# Interface mutations in a nanobody designed against a Natrinema cupin

The target was the Cupin 2 conserved barrel domain protein from Natrinema.

Target sequence: MTEPLLRRGADLEYETVDAADGLEKAVLLNDDHGAPTFAIRRFVLEPGAEVPKHTNDVEHEQYVLAGEYTVGLEDEEYEVEAGDSLLIPAGTVHWYRNESDRPGAFICAVPNGDDEIELLE

Starting nanobody, numbered sequentially rather than by an antibody scheme: QVQLAESGGGLVQPGGSLRLSCSASGGTEVIIWDGWYRQAPGKQRELVASIFVGSGDSTNYADSVKGRFTISRDNVEKRVYLEMNNLKPEDTAVYYCNAFDTAFHYWGQGTQVTVSS

Modelled complex:
């Protein structure tokens, strides 16, 4: 049974992503909250953060909230900034690097299910 | 909008200690990251210490201050501290606190730290 839900920003809990350096993750809404189809997460890339090359079994849709940082998508690198959007299909090799002295942040939507990180290095 | 104010700066001899404080007031923003920056005359502003507000309170330091500076946060009083020990002349700068809520950075007005004989 799913009811409408509002979660306040002050109630969000962040966890460090073990597979990365300087990446913090908060689950905004997922199936634990009754969302039937997909999850919304918010990530913070601390200054100097590095997320190594990896793939995921599911697609990721992302919206950049703040900061300026680098995203690798397959063999290409892109500098992103607040307001940019990304589509990362399942199986796409990607990585992140925040070389600025300020944090970056993005929203990430994924289908419910296994969001396993497969490291390539 | 949250307002930040630094205090605790001053003149100190080399090898001395100071404790900076940054208070936050007047806003409803949910701050998740705090940083201390410094700017010496003629230099670019640099990040010297940061703390992520979350599980484990992750901290980071510039190499030039590791082992001498400690950042901490009091979530109840909405204060961020920078404890500076074994101060050196090259630590002389205006120190600014910064808070981040995933959308905007908020800055204090700065407090002067001078390390001189």
């Amino acid at each position: 049974m799913t009811e409408p839900l509002l979660r306040r920003g002050a109630d969000l809990e962040y966890e460090t992503v073990d597979a990365a350096d300087g990446l913090e993750k908060a689950v905004l809404l997922n199936d634990d909250h009754g969302a039937p189809t997909f999850a919304i997460r918010r990530f913070v890339l601390e200054p100097g953060a590095e997320v190594p090359k990896h793939t995921n079994d599911v697609e990721h849709e992302q919206y950049v909230l703040a900061g300026e940082y680098t995203v690798g998508l397959e063999d290409e690198e892109y500098e992103v900034e607040a307001g940019d959007s990304l589509l990362i299909p399942a199986g796409t090799v990607h990585w992140y690097r925040n070389e600025s002295d300020r944090p970056g942040a993005f929203i990430c939507a994924v289908p419910n299910g296994d969001d396993e990180i497969e490291l390539l290095e | 909008q949250v307002q930040l104010a630094e205090s605790g700066g001053g003149l100190v001899q080399p090898g001395g200690s100071l404790r900076l404080s940054c208070s936050a007031s007047g806003g409803t923003e949910v701050i998740i990251w705090d940083g201390w920056y410094r700017q010496a005359p003629g230099k670019q502003r640099e990040l010297v210490a940061s703390i992520f507000v979350g599980s484990g309170d992750s901290t980071n330091y510039a190499d030039s201050v590791k082992g001498r500076f400690t950042i901490s946060r009091d979530n109840v009083e909405k204060r961020v501290y920078l404890e500076m020990n074994n101060l050196k002349p090259e630590d002389t700068a205006v120190y600014y606190c910064n808070a981040f809520d995933t959308a905007f950075h908020y800055w204090g007005q700065g407090t002067q730290v001078t390390v001189s004989s």

All structures and binding effects described here were predicted from computer-generated interfaces, and none was measured.

## S58Y+A103V

The first mutant, S58Y+A103V, had much weaker predicted binding than the starting design. Originally, binder Ser58 in CDR2 had only grazed target Glu24 and Glu46, and binder Ala103 in CDR3 had lightly touched target Ala66. Both replacements added bulk, and the mutant could not be placed reliably on the target. Crowding was a possible cause, but the effects of the two mutations could not be separated.

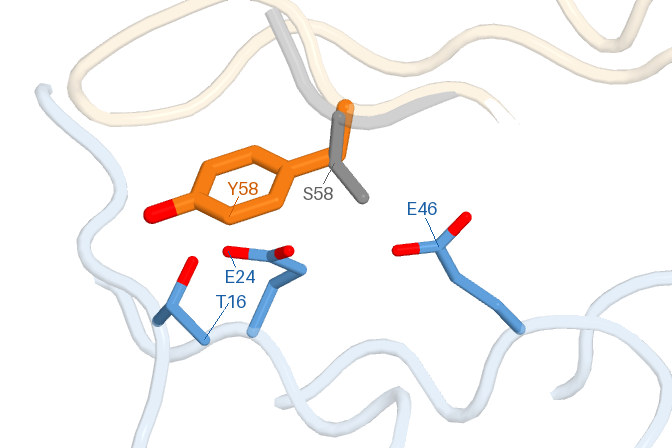
S58Y, overlaid on the earlier pose, with the old side chain in gray, the new one in orange and target Thr16, Glu24 and Glu46 in blue. Here and below, any dashes link polar atoms that lie close in one sampled model; the discussion ignores those that don't recur across predictions.

## S55T

S55T in CDR2 left predicted binding essentially unchanged, and the starting design was retained. The binder's serine had made glancing contact with target Tyr14 and Thr16, whereas threonine held no consistent contact. This suggested that the serine contributed little to the interface.

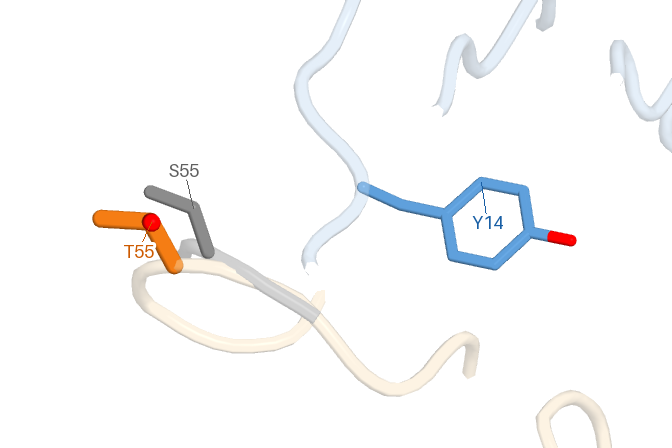
S55T, shown with target Tyr14.

## F52D+T102D

Predicted affinity decreased sharply with F52D+T102D. Binder Phe52 in CDR2 had rested against target Tyr14, Glu24, Val44 and Glu46, and binder Thr102 in CDR3 against target Arg42. No dependable binding mode emerged for the mutant. Aspartate at position 52 removed an aromatic surface and would have brought negative charge toward two glutamates, which may have outweighed any attraction between the other new aspartate and target Arg42.

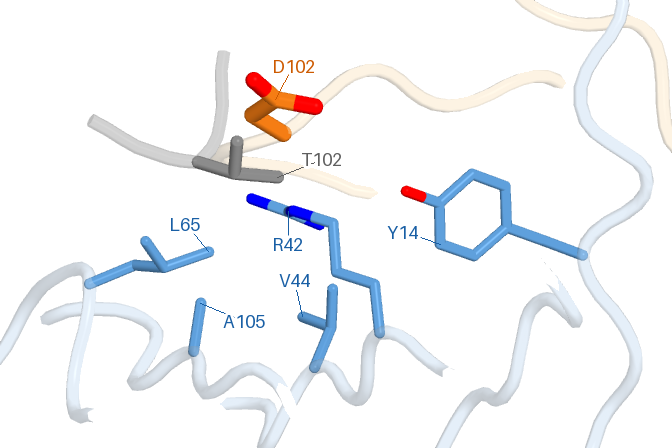
T102D, shown with target Tyr14, Arg42, Val44, Leu65 and Ala105.

## V30L+I32N

The CDR1 mutant V30L+I32N also showed greatly reduced predicted binding. Binder Val30 had lain against Gly9 and Ala10 in a target helix, and binder Ile32 against Val44 in a target strand. The mutant's placement was uncertain. Leucine might have fitted the helix poorly, or the polar asparagine might have been a poor substitute in a hydrophobic contact.

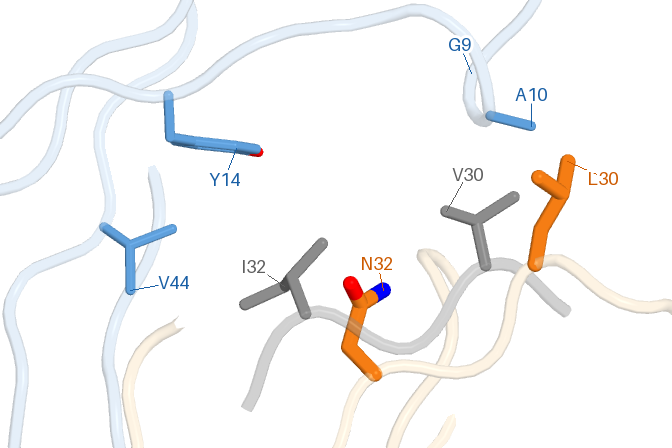
V30L+I32N, superposed on the earlier pose, with target Gly9, Ala10, Tyr14 and Val44.

## I32V+S58R

With I32V+S58R, predicted affinity increased, and this mutant became the best design so far. Binder residue 32 stayed hydrophobic but exchanged its contact with target Val44 for one with Tyr14. Where serine had scarcely reached the target, binder Arg58 lay against target Thr16, hydrogen-bonded to it and formed a salt bridge with target Glu24. A long, positively charged side chain plausibly suited this acidic patch, although the valine may also have contributed.

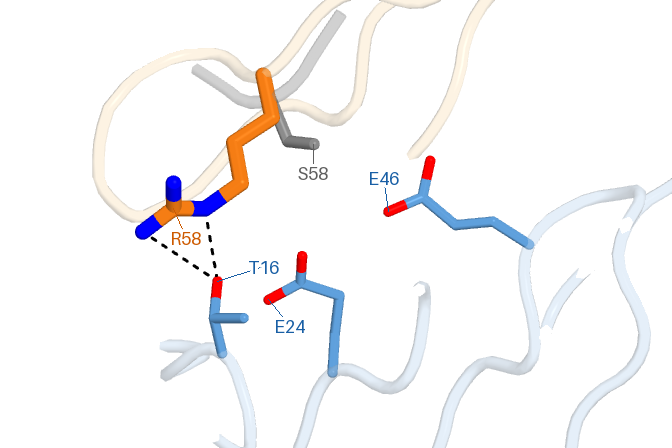
S58R, shown with target Thr16, Glu24 and Glu46.

## F52S

On the I32V+S58R background, F52S made predicted binding much weaker. Binder Ser52 formed a hydrogen bond to target Glu46, but the ring's packing against target Tyr14, Glu24, Val44 and Glu46 was gone. Binder Tyr37, in the framework, also stopped packing against target Asp101. This single mutation implied that a small polar group could not replace the broad surface of phenylalanine, and that the ring helped to seat other parts of the binder.

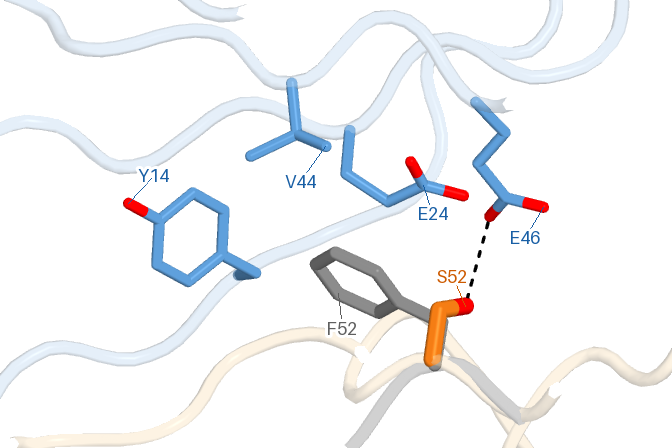
F52S, shown with target Tyr14, Glu24, Val44 and Glu46.

## A103P

A103P reduced predicted binding relative to the best design so far. The binder's alanine had only brushed target Leu65 and Ala66, whereas proline packed against Leu65, so the contacts did not explain the loss. Proline restricts the backbone and lacks an amide hydrogen, and either property might have disturbed CDR3.

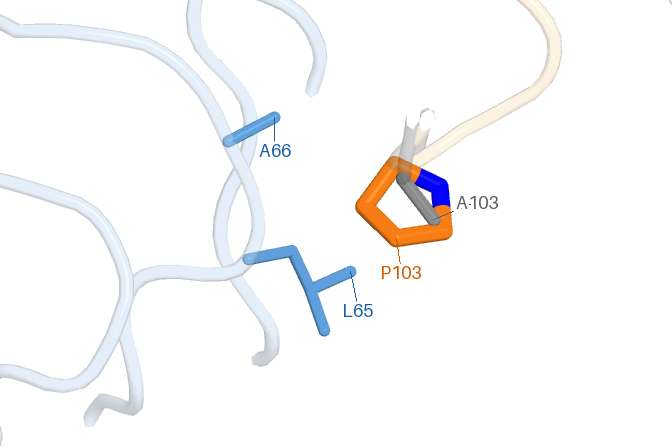
A103P, shown with target Leu65 and Ala66.

## W33Y+F52K

W33Y+F52K produced a large decrease in predicted affinity. Binder Trp33 in CDR1 had covered target loop residues Glu46, Pro47 and Pro103, sharing Glu46 with binder Phe52. The mutant had no well-defined position on the target. Tyrosine offered the prolines a smaller ring, while lysine, though complementary in charge to the nearby glutamates, offered no flat face to target Tyr14 and Val44. Lost packing at either site could have been responsible.

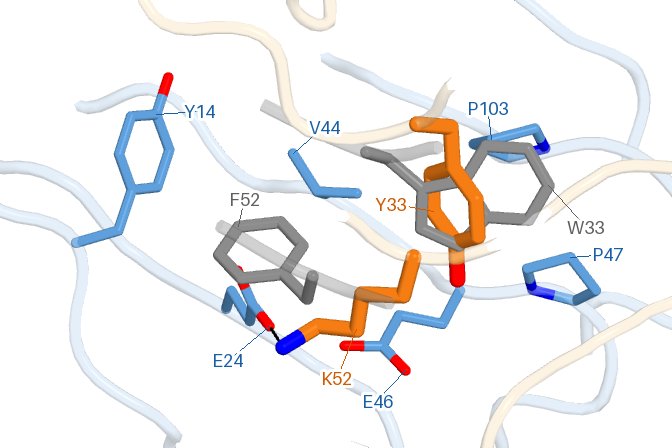
W33Y+F52K, shown with target Tyr14, Glu24, Val44, Glu46, Pro47 and Pro103.

## F100W+T102Q

Predicted binding was far weaker for the CDR3 mutant F100W+T102Q. Binder Phe100 had sat against a nonpolar patch formed by target Ala66, Pro103 and Ala105, while binder Thr102 met target Arg42. No trustworthy contacts could be assigned after mutation. Both replacements were larger, so the loop may have lacked room for one or both.

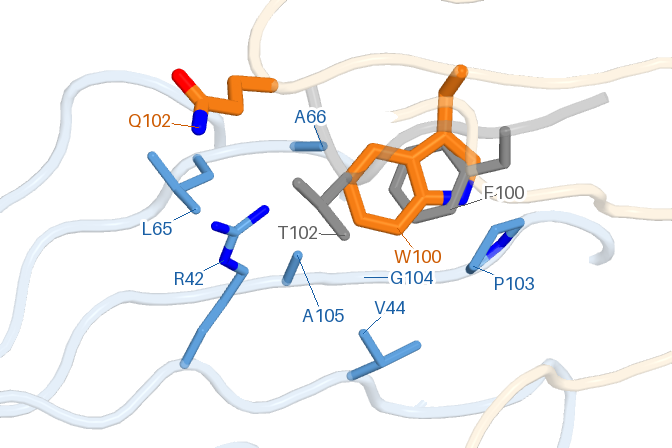
F100W+T102Q, shown with target residues including Arg42, Ala66, Pro103 and Ala105.

## F100V+T102M

At the same positions, F100V+T102M greatly reduced predicted binding and again left the complex poorly defined. Valine was hydrophobic but probably too short to span target Ala66, Pro103 and Ala105 as phenylalanine had. Methionine, meanwhile, replaced the compact, hydroxyl-bearing neighbor of target Arg42 with a long flexible chain, which could also have been costly.

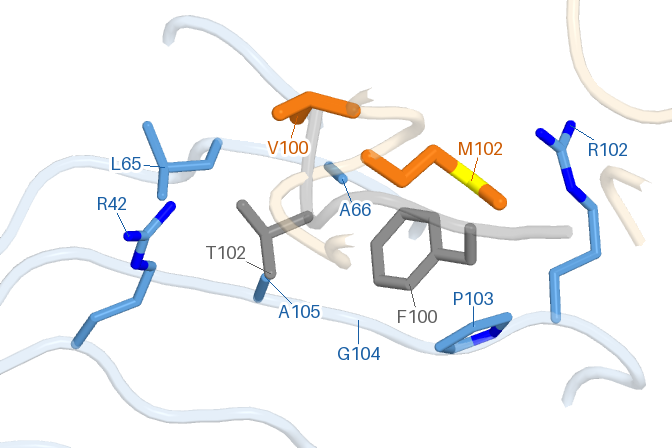
F100V+T102M, shown with target residues including Arg42, Leu65, Ala66 and Pro103.

## R58Y+T102V

R58Y+T102V caused predicted affinity to decrease steeply, and no reliable arrangement of the two proteins was found. Tyrosine could not reproduce the salt bridge from binder Arg58 to target Glu24, and might also have fitted poorly against target Thr16. Valine preserved the shape of binder Thr102 but removed its hydroxyl near target Arg42. Either change could have made the binder less suited to these charged surroundings.

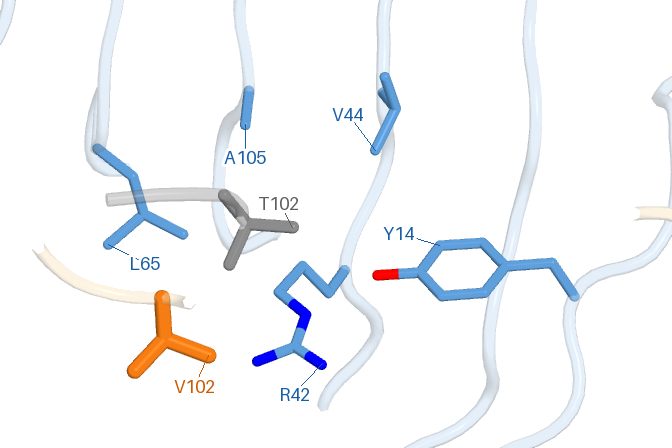
T102V, overlaid on the earlier pose, with target Tyr14, Arg42, Val44, Leu65 and Ala105.

## W33L+F52M

The mutant W33L+F52M had much weaker predicted binding than the best design so far. It removed the binder rings that had met target Pro47 and Pro103 at one site and target Tyr14 and Val44 at the other, and its own contacts remained uncertain. Since both replacements were nonpolar, hydrophobicity alone appeared insufficient at one or both positions.

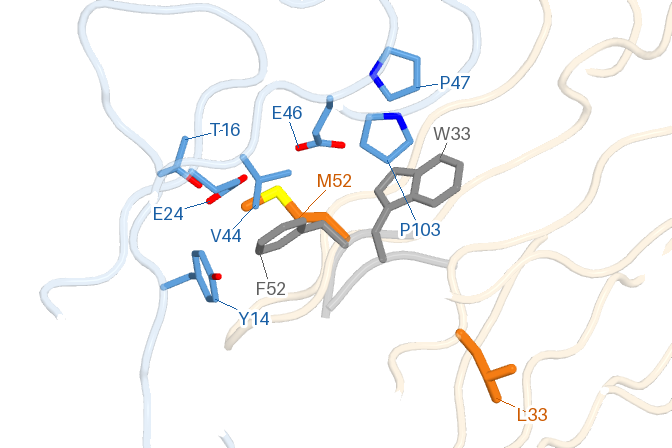
W33L+F52M, superposed on the earlier pose, with target residues including Tyr14, Val44, Pro47 and Pro103.

## F100R+T102R

Predicted binding was severely reduced by F100R+T102R, which yielded no convincing complex. In the previous arrangement, binder Arg100 would have placed a charge on the nonpolar patch of target Ala66, Pro103 and Ala105, and binder Arg102 would have faced target Arg42. Burial of charge and repulsion between like charges were both plausible penalties.

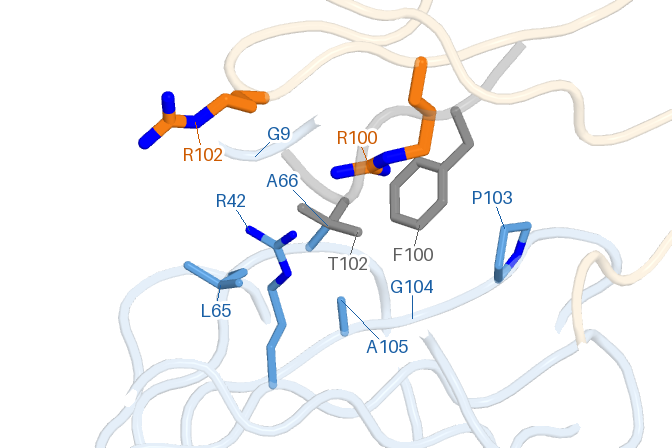
F100R+T102R, overlaid on the earlier pose, with target residues including Arg42, Ala66, Pro103 and Ala105.

## G54N+A103V

G54N+A103V improved predicted binding, and both mutations joined I32V+S58R in the best design so far. Binder Gly54 in CDR2 had made no lasting contact, whereas asparagine just reached target Leu12 and Tyr14. Binder Val103 skimmed target Leu65 and Ala66 much as alanine had. These light contacts did not clearly account for the gain. The tolerance of valine here did, however, point to tyrosine as the likelier problem in S58Y+A103V.

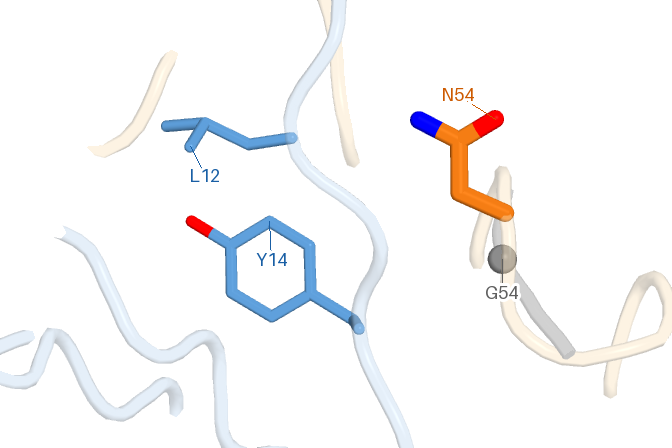
G54N, shown with target Leu12 and Tyr14.

## E29S

Predicted affinity was about the same after E29S, which was not carried forward. Neither glutamate nor serine at this CDR1 position engaged the target consistently, which probably explained why removing the charge mattered so little.

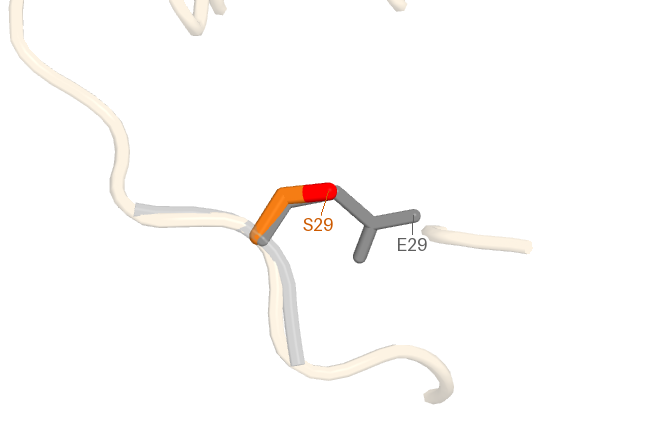
E29S, with no target residue near enough to be drawn.

## H105Y

H105Y in CDR3 gave stronger predicted binding and was added to the best design so far. The binder's histidine had leaned against target Arg102 and Pro103. Tyrosine kept that packing and added hydrogen bonds to the backbone of target Gly67 and Pro103. The gain belonged to this mutation alone, and probably arose because the longer, hydroxyl-tipped side chain could reach the target's main chain while retaining an aromatic face.

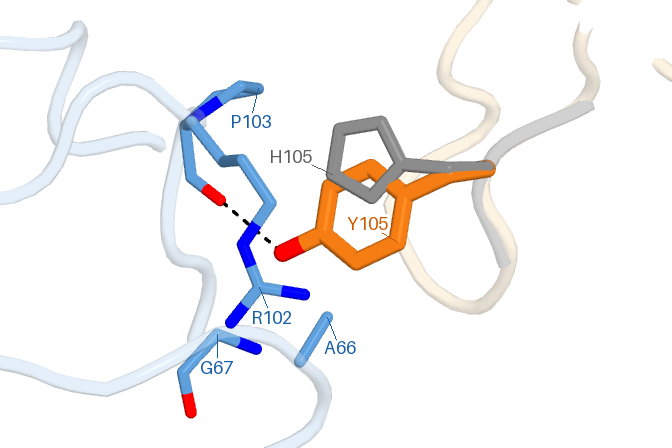
H105Y, shown with target Ala66, Gly67, Arg102 and Pro103.

## F52Y+S55R

A large decrease in predicted affinity followed F52Y+S55R. Binder Tyr52 still met target Glu24, Val44 and Glu46, but no longer Tyr14. Binder residue 55 traded its faint contact with target Tyr14 for a salt bridge to Glu13. Elsewhere, packing was lost between binder Val30 and target Gly9, and between binder Trp33 and target Glu46. The added hydroxyl or the new ion pair may have shifted the binder at the expense of established contacts.

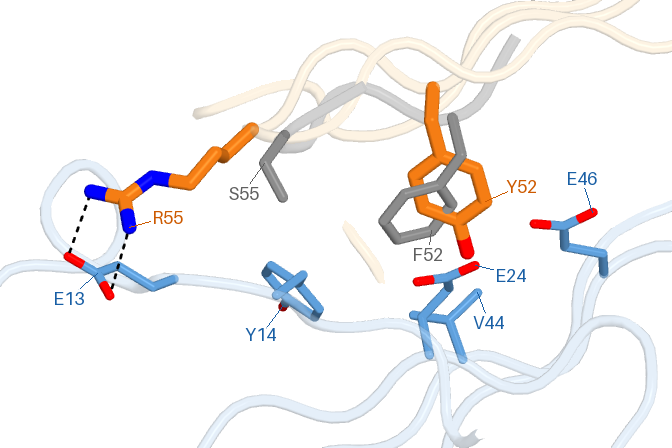
F52Y+S55R, shown with target Glu13, Tyr14, Glu24, Val44 and Glu46.

## V30I+R58N

V30I+R58N left predicted binding roughly unchanged and was not adopted. Binder Ile30 preserved the packing against target Gly9 and Ala10. Binder Arg58, which by this stage formed salt bridges with target Asp21 and Glu46, gave way to an asparagine that hydrogen-bonded to target Thr16 and Glu24. Further hydrogen bonds appeared from binder Asn54 to target Thr16 and from binder Thr102 to target Arg42. Together these may have offset the lost salt bridges, suggesting that position 58 did not strictly require a charge.

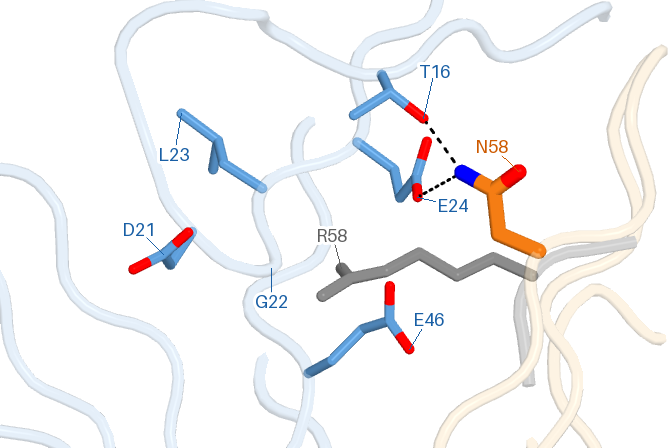
R58N, shown with target residues including Thr16, Asp21, Glu24 and Glu46.

## R58Y+F100M

With R58Y+F100M, predicted binding became far weaker. Binder Tyr58 lost the salt bridges to target Asp21 and Glu46 and only grazed target Thr16 and Glu24. Binder Met100 retained contact with target Pro103 but not with Ala66 or Ala105. Both the polar and the nonpolar patch were thus less fully engaged, and either could have driven the loss.

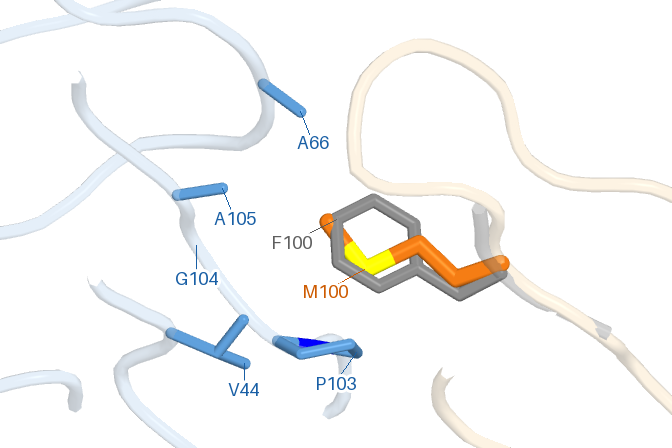
F100M, shown with target Val44, Ala66, Pro103, Gly104 and Ala105.

## The final design: I32V+G54N+S58R+A103V+H105Y

The best design overall carried I32V+G54N+S58R+A103V+H105Y. Its predicted binding was much stronger than that of the starting nanobody, and its interface was modelled with confidence.

Final sequence: QVQLAESGGGLVQPGGSLRLSCSASGGTEVIVWDGWYRQAPGKQRELVASIFVNSGDRTNYADSVKGRFTISRDNVEKRVYLEMNNLKPEDTAVYYCNAFDTVFYYWGQGTQVTVSS

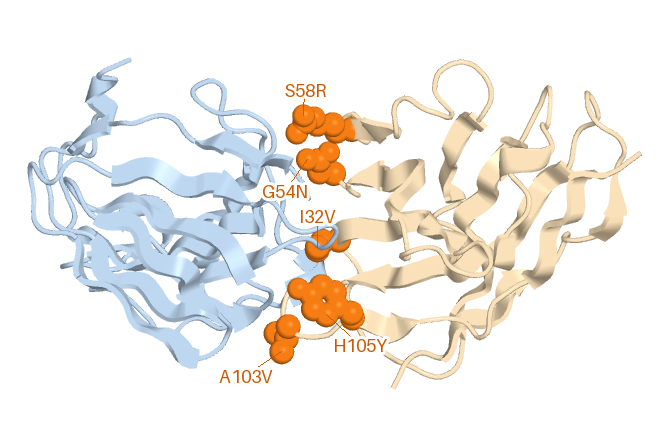
The whole final complex, with the target in pale blue, the binder in pale orange and the side chains that differ from the start as orange spheres.

## What the predictions favored

The predictions favored an aromatic core in the binder: Phe52 against target Tyr14, Glu24, Val44 and Glu46; Trp33 against target Glu46, Pro47 and Pro103; and Phe100 against target Ala66, Pro103 and Ala105. At binder position 105 they preferred tyrosine, which combined packing with hydrogen bonds to the target backbone. Single mutations supported the choices at 52 and 105, whereas the evidence at 33 and 100 came only from double mutants.

Around this core, polar CDR2 side chains appeared to suit the target's acidic surface. In the final model, binder Arg58 paired with target Asp21 and Glu46, and binder Asn54 lay against target Tyr14 and hydrogen-bonded to Glu24. Asparagine at 58 was a comparable option alongside V30I. Compact binder residues filled out the interface, with Val30 on the target helix, Val32 on target Tyr14 and Thr102 on target Arg42. The unmutated framework also took part: binder Tyr37 and Arg45 engaged target Asp101, binder Leu47 met target Pro47, and binder Asn60 hydrogen-bonded to target Glu46.

The predictions disfavored serine at binder position 52 and proline at 103, along with every tested pair that put tyrosine at 58 or replaced Trp33, Phe52, Phe100 or Thr102. V30L+I32N was likewise a combination to avoid. Overall, they favored new polar contacts where the existing aromatic packing stayed intact.